Researcher: The target is a hemerythrin-like domain-containing protein from Oxalobacteraceae: MHTDDAVQRARLTALGRALRDLHKQLIHIESQYFGAVGSPLELLQLVTNHPNFAWLQKLSGLMTQMDERLDDEEPVTAEDAVTYRRAIESLIGPSEQGDLEFRAKYNAMLHDGPELVMAHGAVRKQLSEIVAIGDPA

The starting nanobody, numbered sequentially like the target, is: DVQLVESGGGLVQAGGSLRLSCAASGFTFSSADMYWGRQAPGKGREWVSGIYVKGGSTAYASSVKGRFTISRDNAKNTLYLQMNNLKPEDTALYYCAKARRDDPFLAYWGQGTQVTVSS

Here is the predicted structure of the unmutated complex.
Amino acid sequence: MHTDDAVQRARLTALGRALRDLHKQLIHIESQYFGAVGSPLELLQLVTNHPNFAWLQKLSGLMTQMDERLDDEEPVTAEDAVTYRRAIESLIGPSEQGDLEFRAKYNAMLHDGPELVMAHGAVRKQLSEIVAIGDPA
Amino acid sequence: DVQLVESGGGLVQAGGSLRLSCAASGFTFSSADMYWGRQAPGKGREWVSGIYVKGGSTAYASSVKGRFTISRDNAKNTLYLQMNNLKPEDTALYYCAKARRDDPFLAYWGQGTQVTVSS
């Protein structure tokens, strides 16, 4: 167990926290089209099954995979962390290549939500701390 | 390290009862929000019930409220679902789930236990 593993785990943990805040903002915005949602379980049911939230499963799927990786005892490498960075950047940018369907919906919401913009910025800060092999600084 | 093992499923006639158990290990059970979910053939997952550490509250899907009761025994690291007045539409694979941190959208899931309700 070396300091590189601990550093990469700390980076993915911080990214995970930022992503959870981002995901909550996205859920909040999408849920406003349904009026008052009466309970946390009702919101969870809506997000899990309603077609309006299906596009978010790409993000929540990556978040789940990353958390499962953090629970694994196998050491986390810089390459592991970069793999998650690239996958998330495919969804939310800034790279030119990415998931066009997700980005179209995401960017539309970003224009309407100052709290979403702040959460986006927090995720981008955490992504910038993950150094990719061969990527410019 | 997190393990969730469901049991207590089976075949039961409509109007009957079953009690599901979920044996938990690999985490501090008493500090975790826990849930039951189910998946019927050809459908997405449905969240059935939740039990929360904060405030000790419970929640139920409208389809099961008044018929199902979630409970936990922190001394035995076990989650329960008492299912009464079962209906054919309750037929599903039932999973327990642990909220990861404080985010149920990132849940650990068990393997599930089959409940089949005949008419």

Modeller: Every structure and every gain, loss or neutral effect here is a computational estimate, not a measurement.

Researcher: The nanobody's CDR3 loop forms salt bridges from Arg100 to target Asp67 and Asp71, and from Arg101, beside target Arg20, to Asp67. Its Asp102 has no steady contact. Would an Arg100Thr, Arg101Glu, Asp102Asn variant lose grip?

Modeller: Yes, its predicted grip loosens greatly, and it cannot be placed reliably. Losing both positive charges near those aspartates may be responsible.

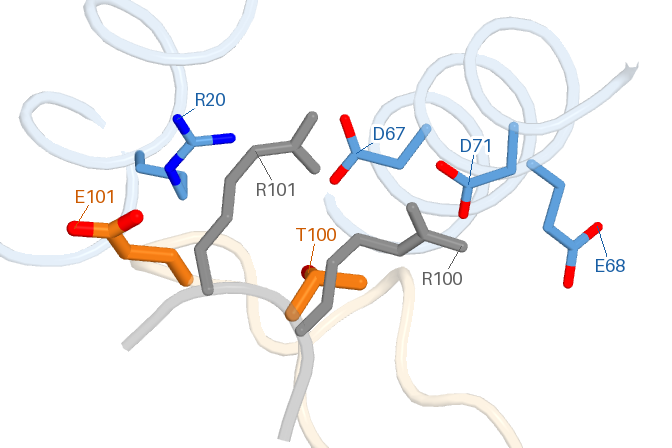
Arg100Thr and Arg101Glu are overlaid on the earlier pose, old side chains gray, new ones orange, and target Arg20, Asp67, Glu68 and Asp71 blue. Throughout, dashed lines are the polar contacts of just the one model drawn; the description keeps to bonds found in a majority of the models.

Researcher: Binder Phe105 rests against target His23, Ile27, Leu44 and Val47. Is Phe105Leu with Arg100Asn tighter or looser than the start?

Modeller: Looser, by prediction, with no dependable pose. Lost salt bridges and a smaller hydrophobic side chain could both contribute.

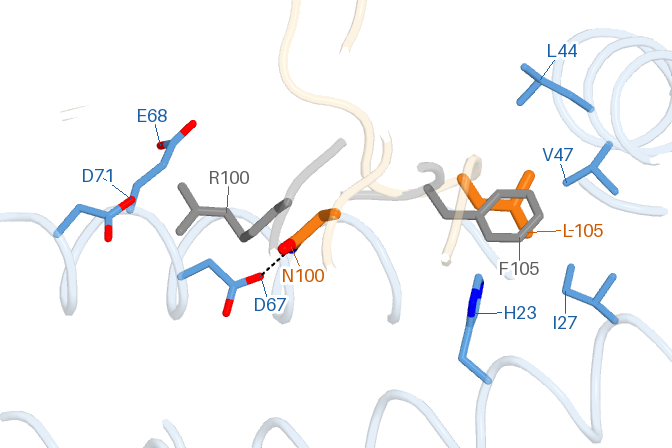
Phe105Leu and Arg100Asn are shown with target His23, Ile27, Leu44, Val47, Asp67 and Asp71.

Researcher: Thr58 in CDR2 has no steady contact. Does Thr58Ile improve recognition?

Modeller: No, predicted recognition is about the same. Isoleucine does not engage the target either.

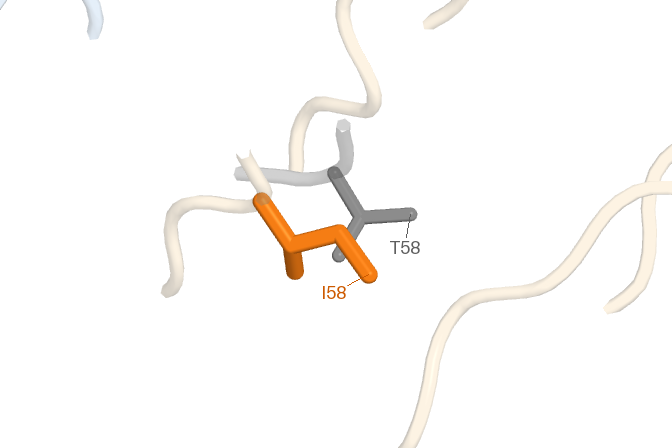
Thr58Ile is shown with no target residue nearby.

Researcher: Binder Gly55 and Ser57 also lack steady contacts. Would Gly55Glu with Ser57Glu help or hurt?

Modeller: Neither, really, in the prediction. The glutamates find no partners, and binder Arg100 stops packing against target Asp67 at little apparent cost.

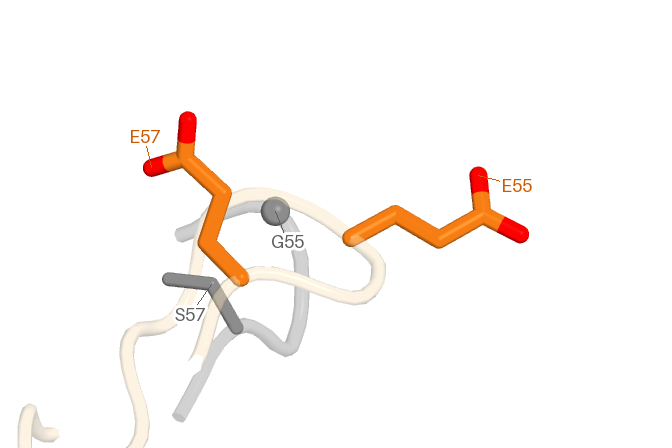
Gly55Glu and Ser57Glu appear with no target residue in range.

Researcher: Ser31 in CDR1 is similarly unengaged. Is Ser31Asp with Ser57Thr and Thr58Ile bad news?

Modeller: Yes, predicted binding suffers, and the pose becomes uncertain. The contacts do not explain why.

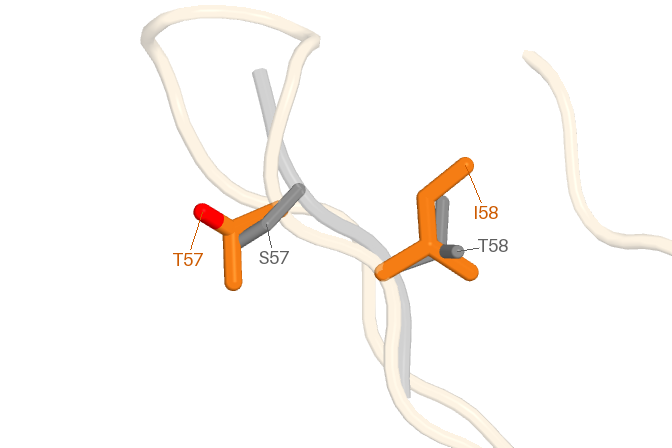
Ser57Thr and Thr58Ile are overlaid on the earlier pose, with no target residue nearby.

Researcher: Binder Tyr52 grazes target Pro40 and Leu41. If I introduce Tyr52Phe and Gly55Glu, does binding go down?

Modeller: No, it is expected to hold steady. Neither new residue makes a lasting contact, and the start remains the running best.

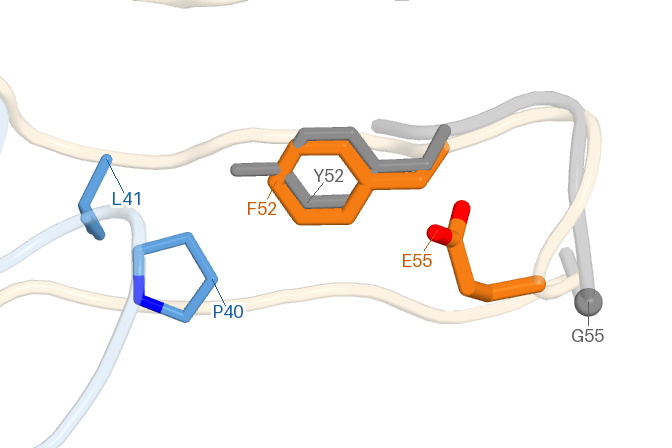
Tyr52Phe and Gly55Glu are shown with target Pro40 and Leu41.

Researcher: Back at CDR3's salt bridges and hydrophobic contact, would an Arg100Lys, Arg101Asn, Phe105Leu variant lose grip?

Modeller: Yes, its modelled grip loosens, leaving no trustworthy pose. Keeping a positive charge at position 100 seems insufficient in this combination.

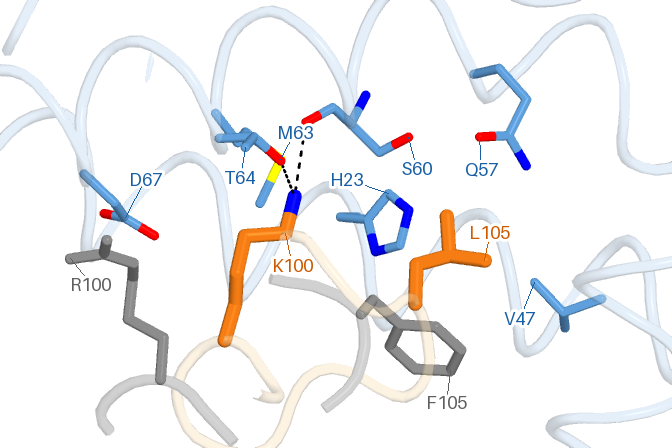
Phe105Leu and Arg100Lys appear with target residues including His23, Val47, Met63 and Asp67.

Researcher: Arg100Gly removes the side chain bridging to target Asp67 and Asp71, while Ala107Val enlarges one with no steady contact. Together, tighter or looser?

Modeller: Tighter, as computed, making this the running best. Gly100 has no steady partner, and Val107 only brushes target Leu44 and Thr64. Backbone hydrogen bonds appear from binder Arg45 to target Gln45 and binder Asp102 to target Lys24, while binder Tyr108 loses its bond to target Asp71. The loop may settle differently, but neither substitution can be credited alone.

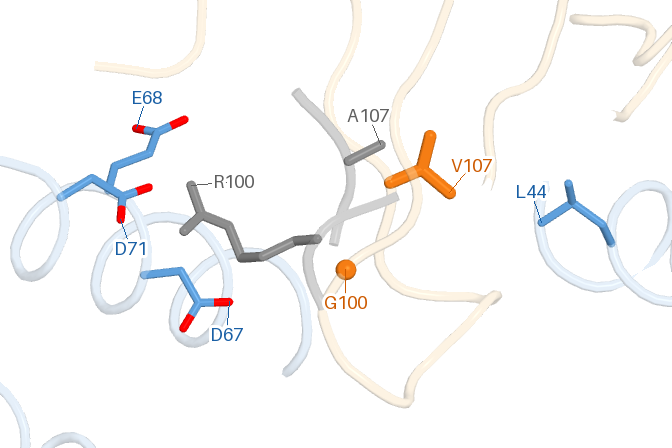
Arg100Gly and Ala107Val are shown with target Leu44, Asp67, Glu68 and Asp71.

Researcher: Binder Tyr52 still grazes target Pro40 and Leu41, with Gly55 and Thr58 unengaged. Do Tyr52Phe, Gly55Glu and Thr58Ile together improve recognition?

Modeller: Yes, predicted recognition improves, and all three carry forward. Phe52 packs against both target residues and Glu55 against Pro40, while Ile58 stays unengaged. These substitutions were neutral in two earlier variants, so the benefit probably depends on their combination or the altered CDR3.

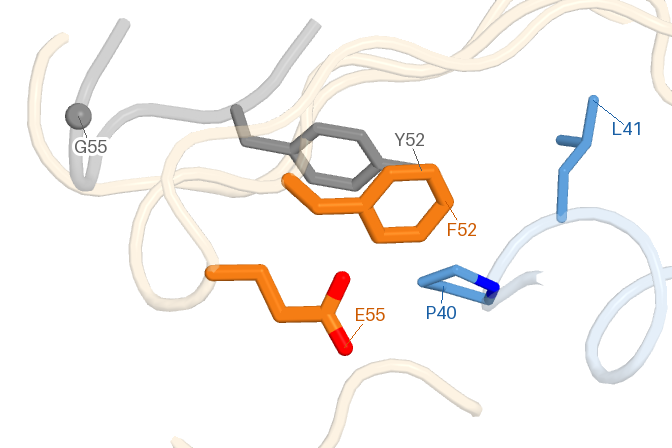
Tyr52Phe and Gly55Glu appear beside target Pro40 and Leu41.

Researcher: Binder Ala59 sits against target Leu41, and Pro104 skims target Lys24 and Leu44. Would Ala59Phe with Pro104Phe help or hurt?

Modeller: Hurt, the prediction says. Phe59 reaches target Ser39, Pro40 and Leu41, and Phe104 reaches target Pro40 and Leu44, but binder Glu55 loses Pro40. The rings may crowd this patch, or the loop may miss proline's rigidity.

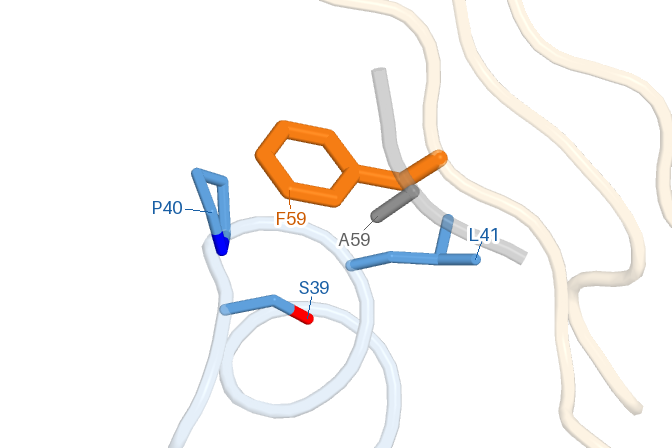
Ala59Phe is shown with target Ser39, Pro40 and Leu41.

Researcher: Binder Gly50 hardly meets target Leu41, while Leu106 lies against target Ser60, Met63 and Thr64. Is Gly50Leu with Leu106Gln bad news?

Modeller: No, it is neutral for predicted binding, and is not kept. Leu50 meets target Leu41 and Leu44, and Gln106 hydrogen-bonds to target Thr64 and Asp67. However, binder Trp47 and Phe52 both lose their packing against Leu41, so gains and losses may cancel.

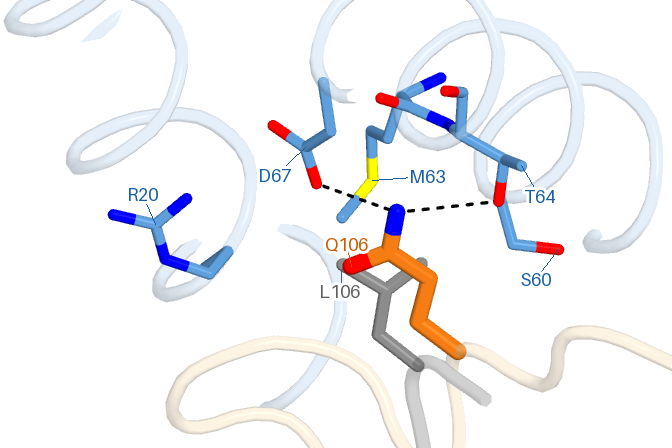
Leu106Gln appears with target Arg20, Ser60, Met63, Thr64 and Asp67.

Researcher: Binder Arg101 makes a backbone hydrogen bond to target Arg20, with their positive charges close together. If I introduce Arg101Gly, does binding go down?

Modeller: No, predicted binding goes up, giving a new running best. Gly101 only grazes Arg20, which now forms a salt bridge with binder Asp102, and binder Val2 gains a backbone hydrogen bond to target Asp71. Relieved repulsion is plausible. Earlier variants that removed this charge also changed other contacts, perhaps masking a benefit.

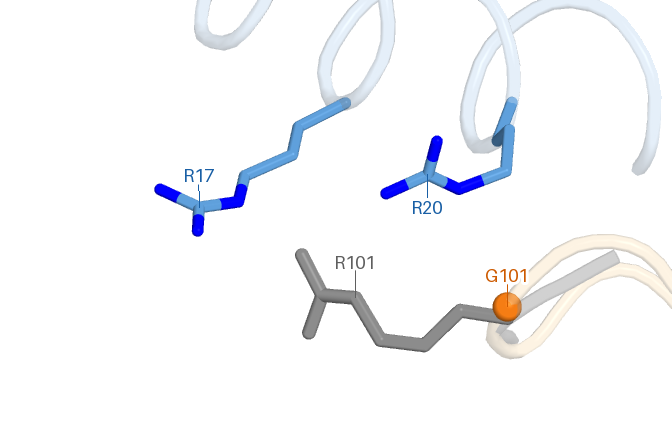
Arg101Gly is shown with target Arg17 and Arg20.

Researcher: Binder Phe52 lies against target Pro40 and Leu41. Would the Phe52Tyr variant lose grip?

Modeller: Yes, its predicted grip loosens sharply, and no reliable pose emerges. The added hydroxyl may be hard to bury in this snug, nonpolar contact, although it made little difference when the ring sat more loosely.

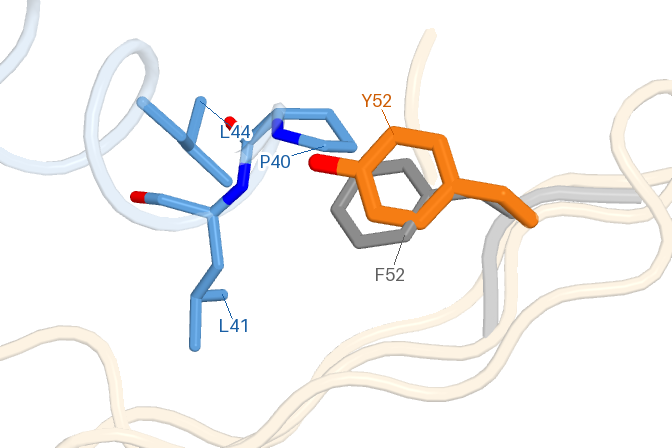
Phe52Tyr is overlaid on the earlier pose with target Pro40, Leu41 and Leu44.

Researcher: Binder Glu55 also touches target Pro40. Is Phe52Tyr with Glu55Asn tighter or looser than the running best?

Modeller: Much looser, by prediction, again with an uncertain pose. Tyrosine alone could account for that, and asparagine does not rescue it.

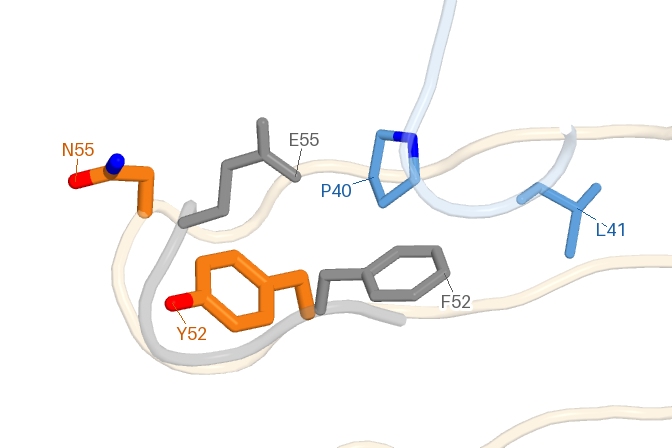
Phe52Tyr and Glu55Asn are overlaid on the earlier pose with target Pro40 and Leu41.

Researcher: Ala32 in CDR1 has no steady contact, and binder Gly100 brushes target Arg20. Does Ala32Val with Gly100Arg improve recognition?

Modeller: Yes, computed recognition improves, and both are kept. The restored Arg100 forms salt bridges with target Asp67 and Glu68, though some packing against target Arg20 and Thr64 is lost. Charge pairing is the likelier cause, since Val32 stays unengaged, but their effects are not separated.

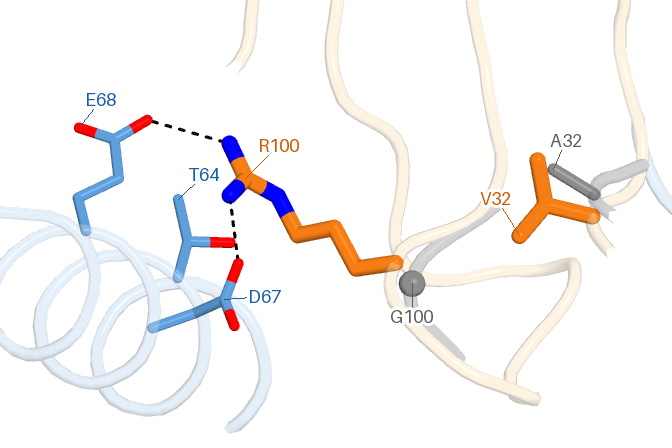
Gly100Arg and Ala32Val are shown with target Thr64, Asp67 and Glu68.

Researcher: Binder Glu55 touches target Pro40, and Leu106 touches target Ser60 and Met63. Would Glu55Gln with Leu106Tyr help or hurt?

Modeller: It is predicted to hurt badly. Gln55 keeps its contact, and Tyr106 adds hydrogen bonds to target Met63, Thr64 and Asp67. Yet the salt bridges from binder Arg100 to target Glu68 and binder Asp102 to target Arg20 disappear. The larger ring may disrupt them, though Gln55 could share the blame.

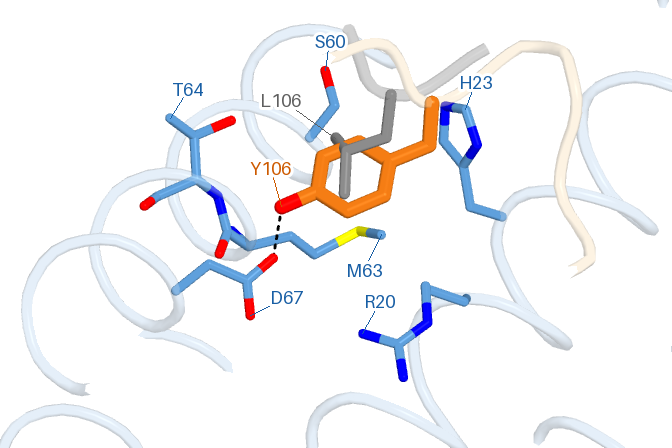
Leu106Tyr appears with target Arg20, His23, Ser60, Met63, Thr64 and Asp67.

Researcher: Binder Phe105 nestles among target Ile27, Leu43, Leu44 and Val47. Is Phe105Asn bad news?

Modeller: Yes, predicted binding suffers greatly. Asn105 retains Ile27 and Val47 but loses both leucines. A small polar amide probably fills this hydrophobic patch poorly.

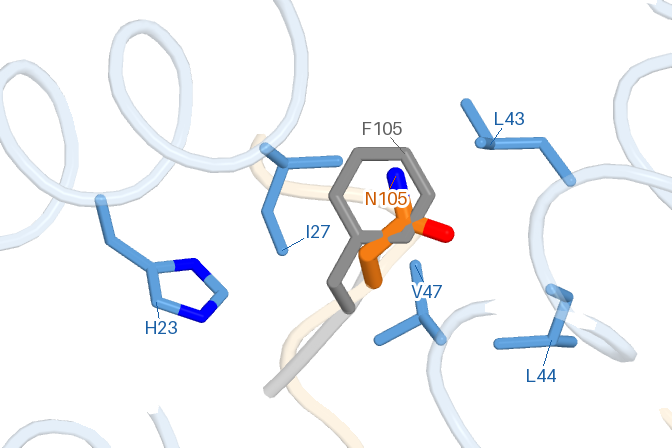
Phe105Asn is shown with target His23, Ile27, Leu43, Leu44 and Val47.

Researcher: Binder Arg100 pairs with target Asp67 and Glu68. If I introduce Arg100Lys, does binding go down?

Modeller: Yes, modelled binding drops steeply. Lys100 touches Asp67 but forms neither salt bridge. Arginine's broad guanidinium group likely spans the two acids in a way lysine's single amine cannot.

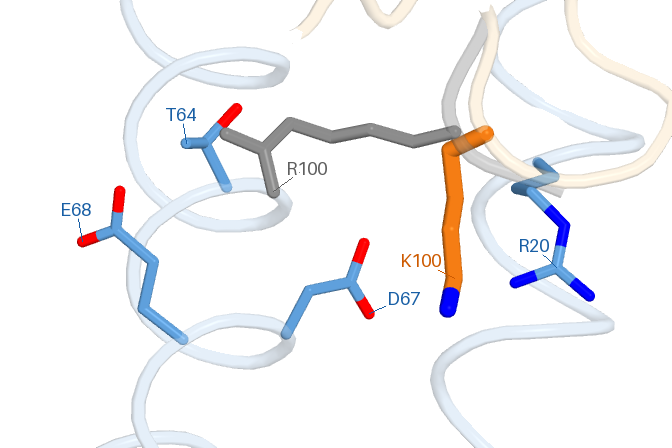
Arg100Lys appears with target Arg20, Thr64, Asp67 and Glu68.

Researcher: Which design is best overall?

Modeller: The one carrying Ala32Val, Tyr52Phe, Gly55Glu, Thr58Ile, Arg101Gly and Ala107Val, with Arg100 restored. It has a confidently modelled interface and is predicted to be far better than the start: DVQLVESGGGLVQAGGSLRLSCAASGFTFSSVDMYWGRQAPGKGREWVSGIFVKEGSIAYASSVKGRFTISRDNAKNTLYLQMNNLKPEDTALYYCAKARGDDPFLVYWGQGTQVTVSS

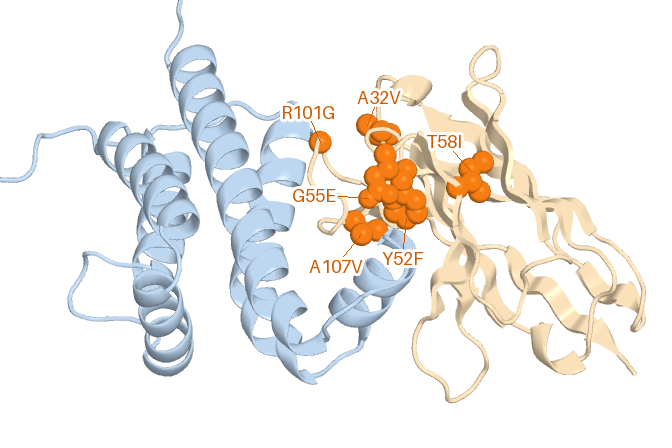
The final complex shows the target in pale blue and the binder in pale orange, with side chains that differ from the start as orange spheres.

Researcher: What does this target want from a binder?

Modeller: The predictions favor nonpolar rings on its hydrophobic surface: binder Phe105 against target Ile27, Leu43, Leu44 and Val47, and binder Phe52 against target Pro40 and Leu41. Binder Tyr35 and Trp47 also cover target Leu44, though neither is varied.

They also favor matched charges, with binder Arg100 at target Asp67 and Glu68, binder Asp102 at target Arg20 and Lys24, and glycine rather than arginine between them at position 101.

In this arrangement, they disfavor tyrosine at binder position 52, lysine at 100 and a small polar residue at 105. Extra bulk at 59, 104 and 106 also looks risky, although that evidence comes from paired substitutions. New contacts appear to be worth little when they displace existing packing or salt bridges.